The starting design is a nanobody that sets all three CDR loops against the probable GTP-binding protein EngB of Bacteroides thetaiotaomicron. Every structure and outcome here is a computational prediction, and none comes from an assay.

Target: MEITSAEFVISNTDVKKCPTGVFPEYAFIGRSNVGKSSLINMLTARKGLAMTSATPGKTMLINHFLINQSWYLVDLPGYGYARRGQKGKDQIRTIIEDYILEREQMTNLFVLIDSRLEPQKIDLEFMEWLGENGIPFSIIFTKADKLKGGRLKMNINNYLRELSKEWEELPPYFISSSENRTGRTEILDYIENISKEVYKNK

Starting nanobody, numbered sequentially rather than by an antibody scheme: QVQLVESGGGLVQPGGSLRLSCAASGFTIRRFIMIWVRQAPGKGPEWIAYIWKIYTIYRDDSTKGRFTISRDNAKNTLYLQMTSLKPEDTALYYCARGRSSPDSIAYRGPGTQVTVSS

Computed backbone of the complex, before any changes:
């Protein structure tokens, strides 16, 4: 897929206030500081389209971007932000869960995982919750350029082995780097293929 | 406890129609990938169609245009409307709840037999 346009549409905290219409939506989520904003800017080839999480109050927002006048890229709040109190964590969880469960246009969810880290319990528990609720998802391993190829392969293999303990069929996964645009074509082609299936059956 | 119970199968002549129902209990079908699958004797399972959120996807070219998947969220019931039935459509038909994709089954019903013969 080539990106011909990418536009910010709206920010909100309430799934009921998301854009009206029937464009398919592809949502992106992960722990705070996983590199989500950088990935979005890399995918869209637009510097500064997605803002960093350093802006107070912005970390609790559902952001819609209209891509190619035909689908939404949705930037969800990060889960597991360590610097928030329990009340703030509960509010973010509610925003995330309400979007995922109630947003009728969501086609797929991309869960971002930092490729440098060992499997984290919070990420594994989030994916378990997705499976229990029948939510289709894919994994994007981020920051792949920060590891030498052998270490990268070992980290990915260890992660997938941990998932296979609870998952008979592993979700699709992608390896990405915003620094050198690794994975951009693969992720955008995946979105295009799902969108073609969705539109063909309408 | 999750339950899926199919009904509406039976013997029908070629060219006939049937409407299969799948009554769900223990969960709300609106929130899940809901699937119709069939399996003929000596064959592997064939994915007919699924519904998730606003999306309806037909996966079996041989039934596309003849079979229609739908649901009634108020009745918590999934449907398969079958028309222009052929002897090749003879199979056990069952509904299923997906797990993380329409290709992964978490729960299924016992199924309802459809037999198409003259």

In CDR1, Arg30 and Arg31 form salt bridges with target Glu104 and Glu102. CDR2 lays Trp52 across two target loops and reaches the helix bearing Glu197 and Val198, while Arg99 of CDR3 meets target Glu166 and Trp167. Each mutant is built on the current lead, the best design so far, and compared with it.

We begin with Thr56→Pro/Ile57→Tyr in CDR2, where threonine grazes target Asn201 and isoleucine rests on Glu197, Val198 and Asn201. The modelled interface improves, and this becomes the current lead. The Pro56 backbone hydrogen-bonds to Asn201, and Tyr57 lies against target Thr107 and Val198. A stiffer loop and a broader side chain may both help, but their effects cannot be separated.

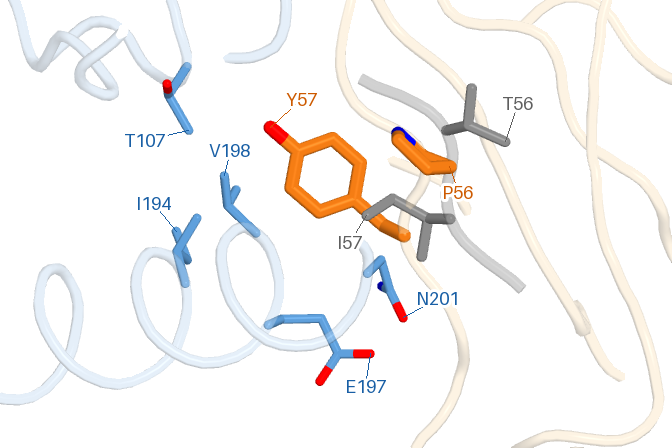
Thr56→Pro/Ile57→Tyr near target Thr107, Val198 and Asn201, with old side chains gray, new ones orange and target residues blue. Here and below, any dashes link polar atoms that lie close in one sampled model; the text follows the consensus of the predictions, so the two can differ.

Arg31→Tyr/Lys53→Leu changes a CDR1 arginine that touches target Leu101 and Glu102, and a CDR2 lysine that hydrogen-bonds to the backbone of target Ile100 and Arg103. The mutant is far less likely to bind, by the model, and cannot be placed reliably. Removing two positive charges beside an acidic loop is a plausible cause.

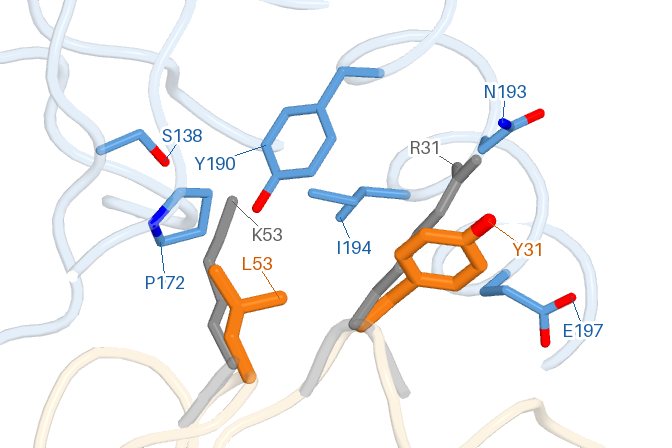
Arg31→Tyr/Lys53→Leu, with the old binder laid onto the new pose, near target Pro172, Tyr190 and Ile194.

Tyr57→Leu replaces the ring lying on target Thr107 and Val198. Predicted binding weakens sharply. Leucine settles against target Ile194 and Glu197 instead, suggesting that hydrophobicity alone is not enough here.

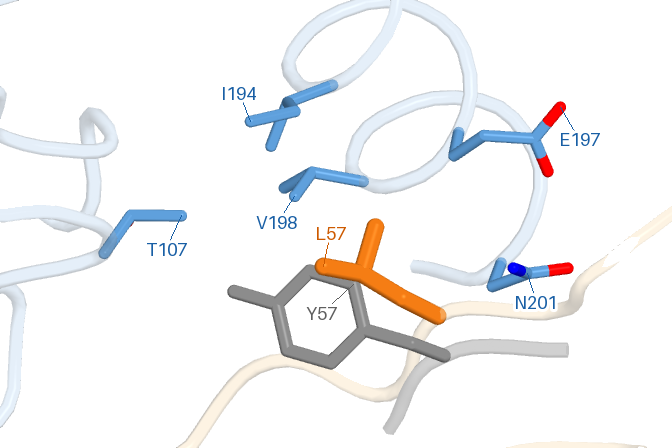
Tyr57→Leu beside target Thr107, Ile194, Glu197 and Val198.

In CDR1, Phe32→Asn alters the residue covering target Asn133 and Gly134. The modelled interface deteriorates greatly. Asparagine only brushes those residues, probably because a small amide cannot cover the loop as a flat ring does.

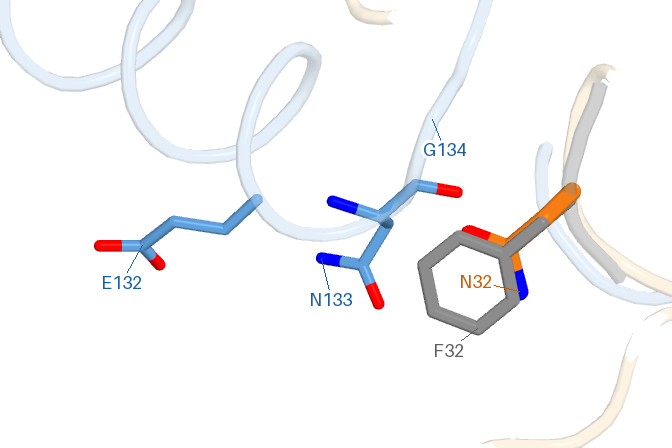
Phe32→Asn beside target Glu132, Asn133 and Gly134.

Tyr57→His puts a different ring at the contact with target Thr107 and Val198. It is predicted to be neutral, so tyrosine stays. Histidine leans on target Glu197 and hydrogen-bonds to it. Set beside leucine, this suggests that a flat ring with a polar edge suits the position.

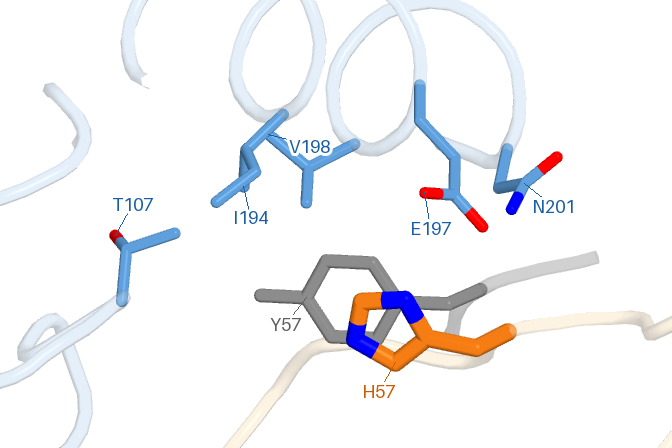
Tyr57→His near target Thr107, Glu197 and Val198.

Ser104→Asn lengthens a CDR3 residue that scarcely reaches target Glu169. Predicted binding is about the same, and serine is kept. Asparagine touches Glu169 and bonds to its backbone, but such a bond may gain little over those it replaces with water.

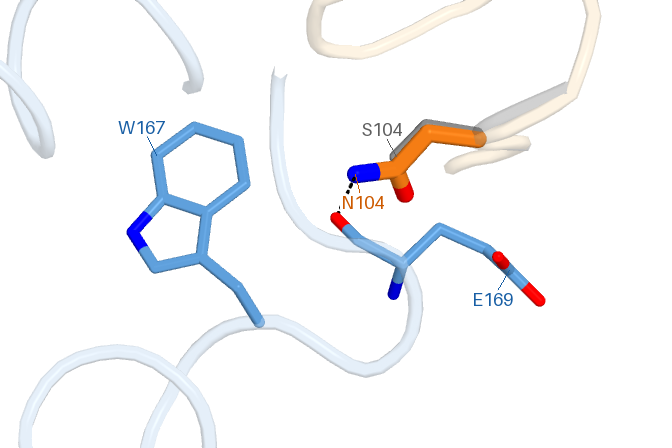
Ser104→Asn with target Trp167 and Glu169.

In Arg30→Ser/Lys53→Arg, the original arginine pairs with target Glu102 and Glu104, and the lysine bonds to the backbone of the same stretch. Together the mutations are predicted to be strongly deleterious. Ser30 finds no lasting partner, although Arg53 keeps the backbone bonds and adds one to target Leu101. The lost salt bridges or the bulkier residue at 53 could be responsible.

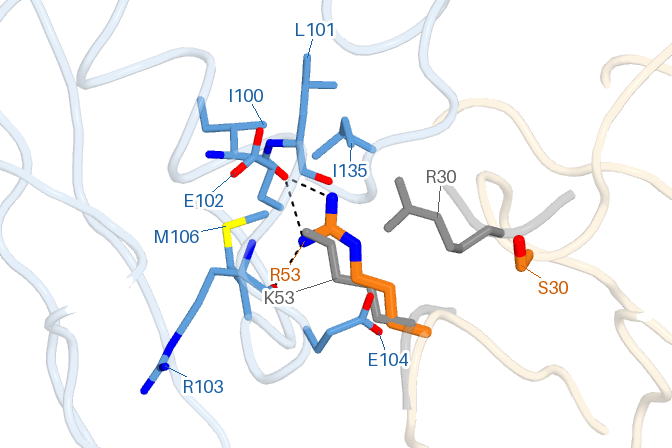
Arg30→Ser/Lys53→Arg along target Ile100 to Glu104.

Arg99→Phe changes the CDR3 residue that bonds to the backbone of target Glu166 and lies against Trp167. The model makes this mutant less likely to bind. Phenylalanine touches target Gly131 and Trp167, but that packing apparently does not repay the lost hydrogen bond and charge.

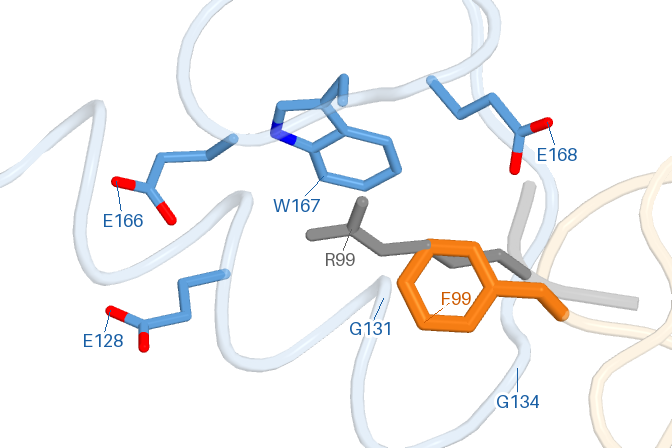
Arg99→Phe near target Gly131, Glu166 and Trp167.

Ile54→Gly alters a CDR2 residue that rests on target Glu104 and Gln105 and shares a backbone hydrogen bond with the former. Predicted binding is much weaker, and no dependable placement emerges. Glycine removes the side-chain packing and may also leave the loop too flexible.

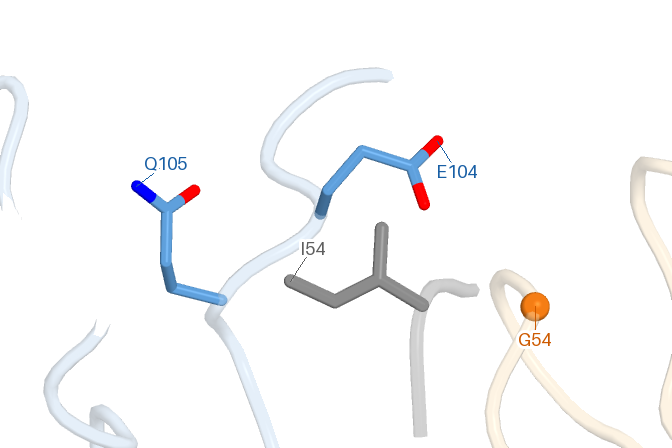
Ile54→Gly beside target Glu104 and Gln105.

Trp52→Phe reduces the CDR2 ring seated on target Met106, Thr107, Ile135 and Pro136. It is predicted to strengthen binding and joins the current lead. Phenylalanine touches the same residues, so its contacts alone do not explain the gain. A smaller ring may let the loop settle, since nanobody Tyr55 now reaches target Thr107 and the Val22 backbone.

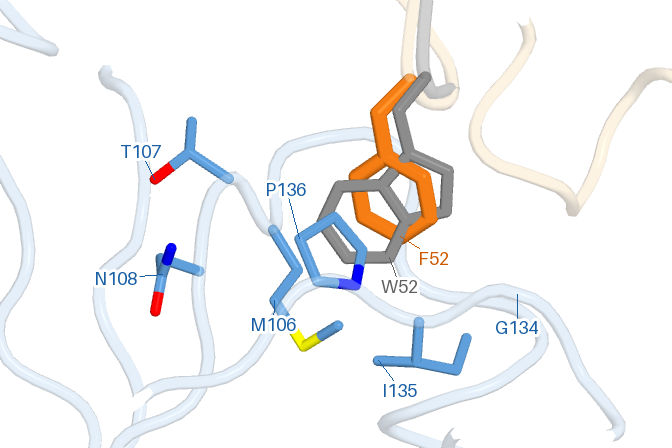
Trp52→Phe against target Met106, Thr107, Ile135 and Pro136.

Phe52→Tyr adds a hydroxyl to the ring on that same, largely nonpolar patch. The modelled interface improves slightly, and tyrosine is carried forward. The contacts are unchanged and leave this small gain unexplained.

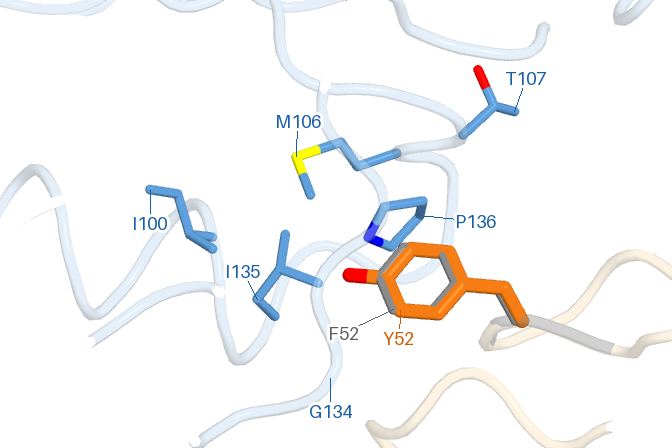
Phe52→Tyr among target Ile100, Met106, Ile135 and Pro136.

Asp103→Tyr, in CDR3, replaces a residue in only faint contact with target Glu169. The mutation is predicted to be neutral and is not kept. Tyrosine is just as loosely engaged, so the position probably contributes little.

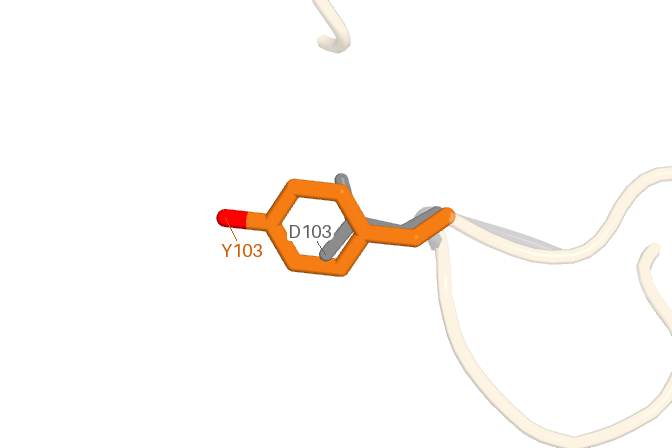
Asp103→Tyr, with no target residue close enough to draw.

Tyr57→Val exchanges a ring that, in the current lead, lies along target Ile194, Glu197 and Val198. Predicted binding weakens. Valine hardly reaches the helix, which again points to a preference for a ring.

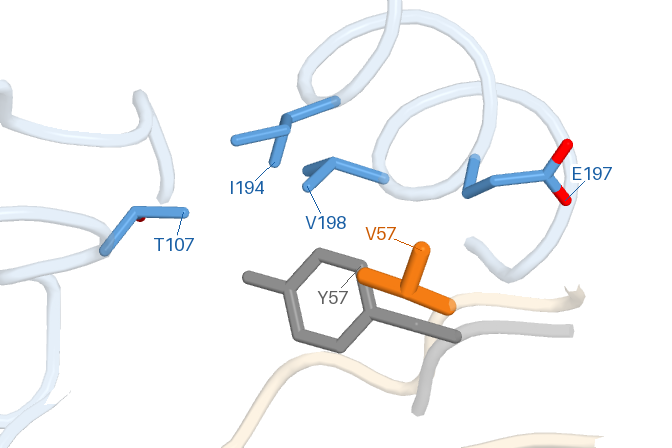
Tyr57→Val facing target Ile194, Glu197 and Val198.

Tyr55→Met changes a CDR2 residue that bonds to the backbone of target Val22 and nestles among Pro24, Gln105, Thr107 and Val198. The modelled interface deteriorates severely. Methionine retains only Val198, presumably because a flexible chain supplies neither the ring's breadth nor its hydroxyl.

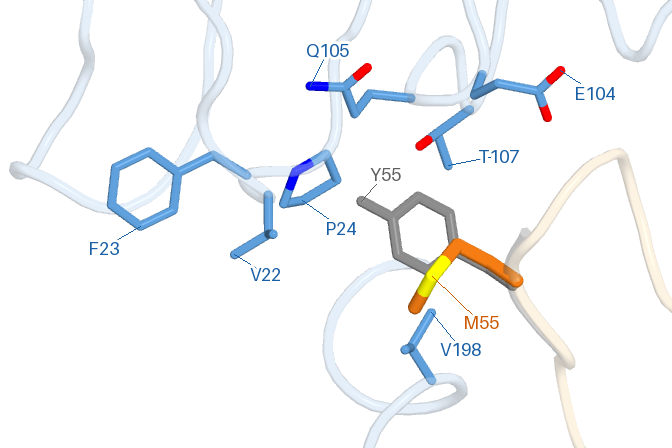
Tyr55→Met among target Val22, Pro24, Gln105 and Val198.

With Arg99→Ile we return to an arginine that now forms a salt bridge with target Glu128, besides meeting Glu166 and Trp167. The mutation is predicted to be highly deleterious. Isoleucine touches target Gly131 and Trp167 and gains a backbone bond with Ile135, but loses arginine's polar links. As with phenylalanine, nonpolar packing seems a poor substitute in these acidic surroundings.

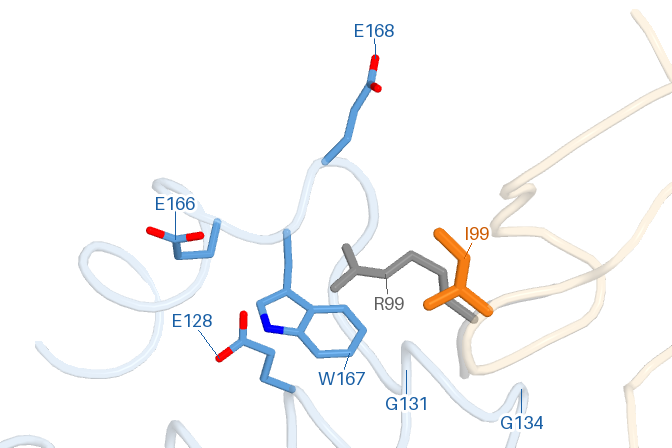
Arg99→Ile near target Glu128, Glu166 and Trp167.

Tyr55→Phe/Ser100→Phe alters the tyrosine bonded to target Val22 and a CDR3 serine that pairs backbones with target Phe137 and touches Trp167 and Pro171. By the model, this mutant is less likely to bind. Phe55 loses the hydrogen bond, Phe100 spreads onto target Glu169 through Pro172, and the nanobody shifts, parting its Arg31 from target Glu102. Either mutation could contribute.

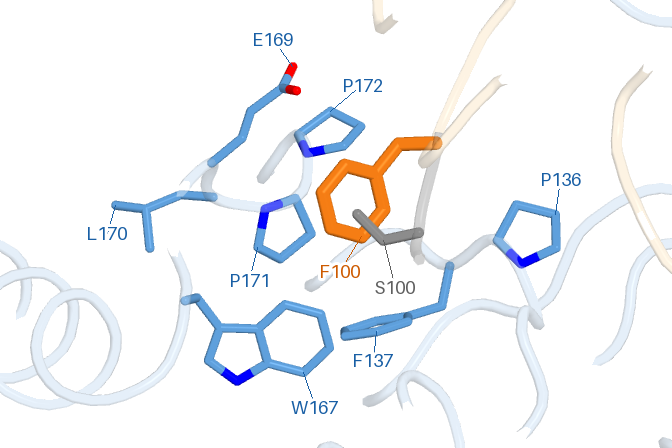
Ser100→Phe beside target Phe137, Trp167 and Pro171.

Ser100→Tyr changes only that serine, next to target Phe137, Trp167 and Pro171. Predicted binding falls steeply. Tyrosine keeps these contacts and adds bonds to the backbone of target Glu169 and Leu170, yet nanobody Tyr52 and Tyr55 both lose target Thr107. Bulk at 100 may buy local contacts at the expense of the fit elsewhere.

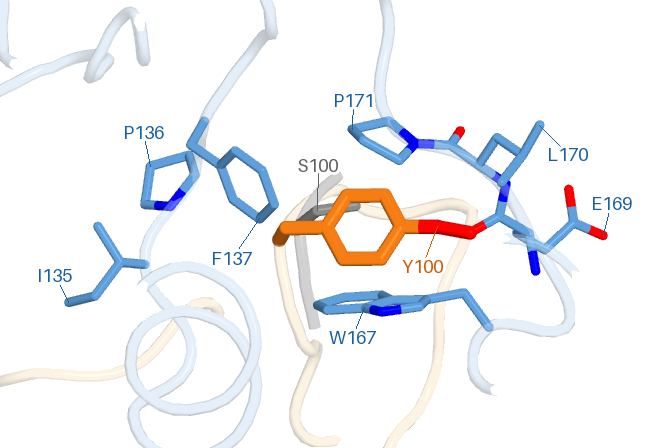
Ser100→Tyr with target Phe137, Glu169 and Leu170.

Arg31→Ile replaces the CDR1 arginine that leans on target Leu101 and pairs with Glu102. The modelled interface is far poorer. Isoleucine merely skims target Asn133, and nanobody Arg30 loses its salt bridge to target Glu104, suggesting that Arg31 helps hold CDR1 in place.

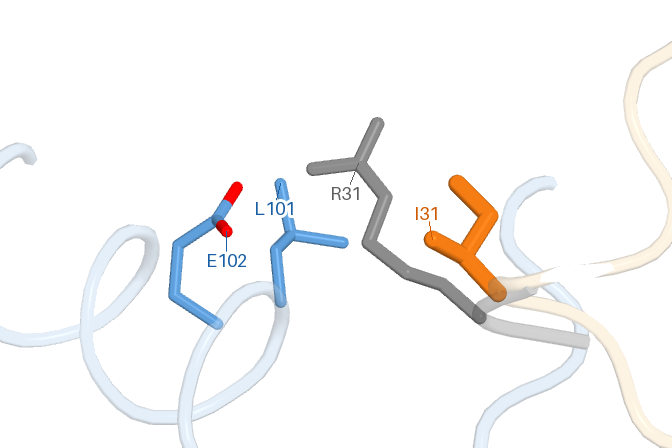
Arg31→Ile beside target Leu101 and Glu102.

The best design overall carries Trp52→Tyr/Thr56→Pro/Ile57→Tyr. It is predicted to bind far better than the starting nanobody, and its interface is modelled with confidence.

Final design: QVQLVESGGGLVQPGGSLRLSCAASGFTIRRFIMIWVRQAPGKGPEWIAYIYKIYPYYRDDSTKGRFTISRDNAKNTLYLQMTSLKPEDTALYYCARGRSSPDSIAYRGPGTQVTVSS

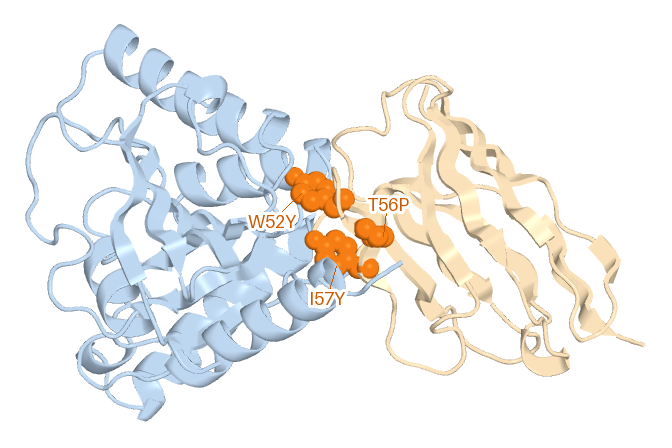
The final complex, with the target pale blue, the nanobody pale orange and the side chains that differ from the start as orange spheres.

Against this face of EngB, the predictions favor aromatic packing flanked by positive charge. Nanobody position 52 does best with a single ring over target Met106, Ile135 and Pro136, tyrosine narrowly ahead of phenylalanine. Position 57, following Pro56, favors tyrosine or histidine against the helix, and Phe32, Ile54 and Tyr55 are worth keeping for their packing. Arg31 and Arg99 supply the long, basic side chains that suit the acidic patches around target Glu102 and Glu128. Nanobody Arg30 and Lys53 probably matter too, although they are changed only in double mutants.

The predictions argue against aliphatic replacements for the rings at nanobody positions 55 and 57, a small polar residue at 32, glycine at 54, nonpolar residues at 31 and 99, and a large ring in place of Ser100. Positions 103 and 104 tolerate the mutations tried but gain nothing from them.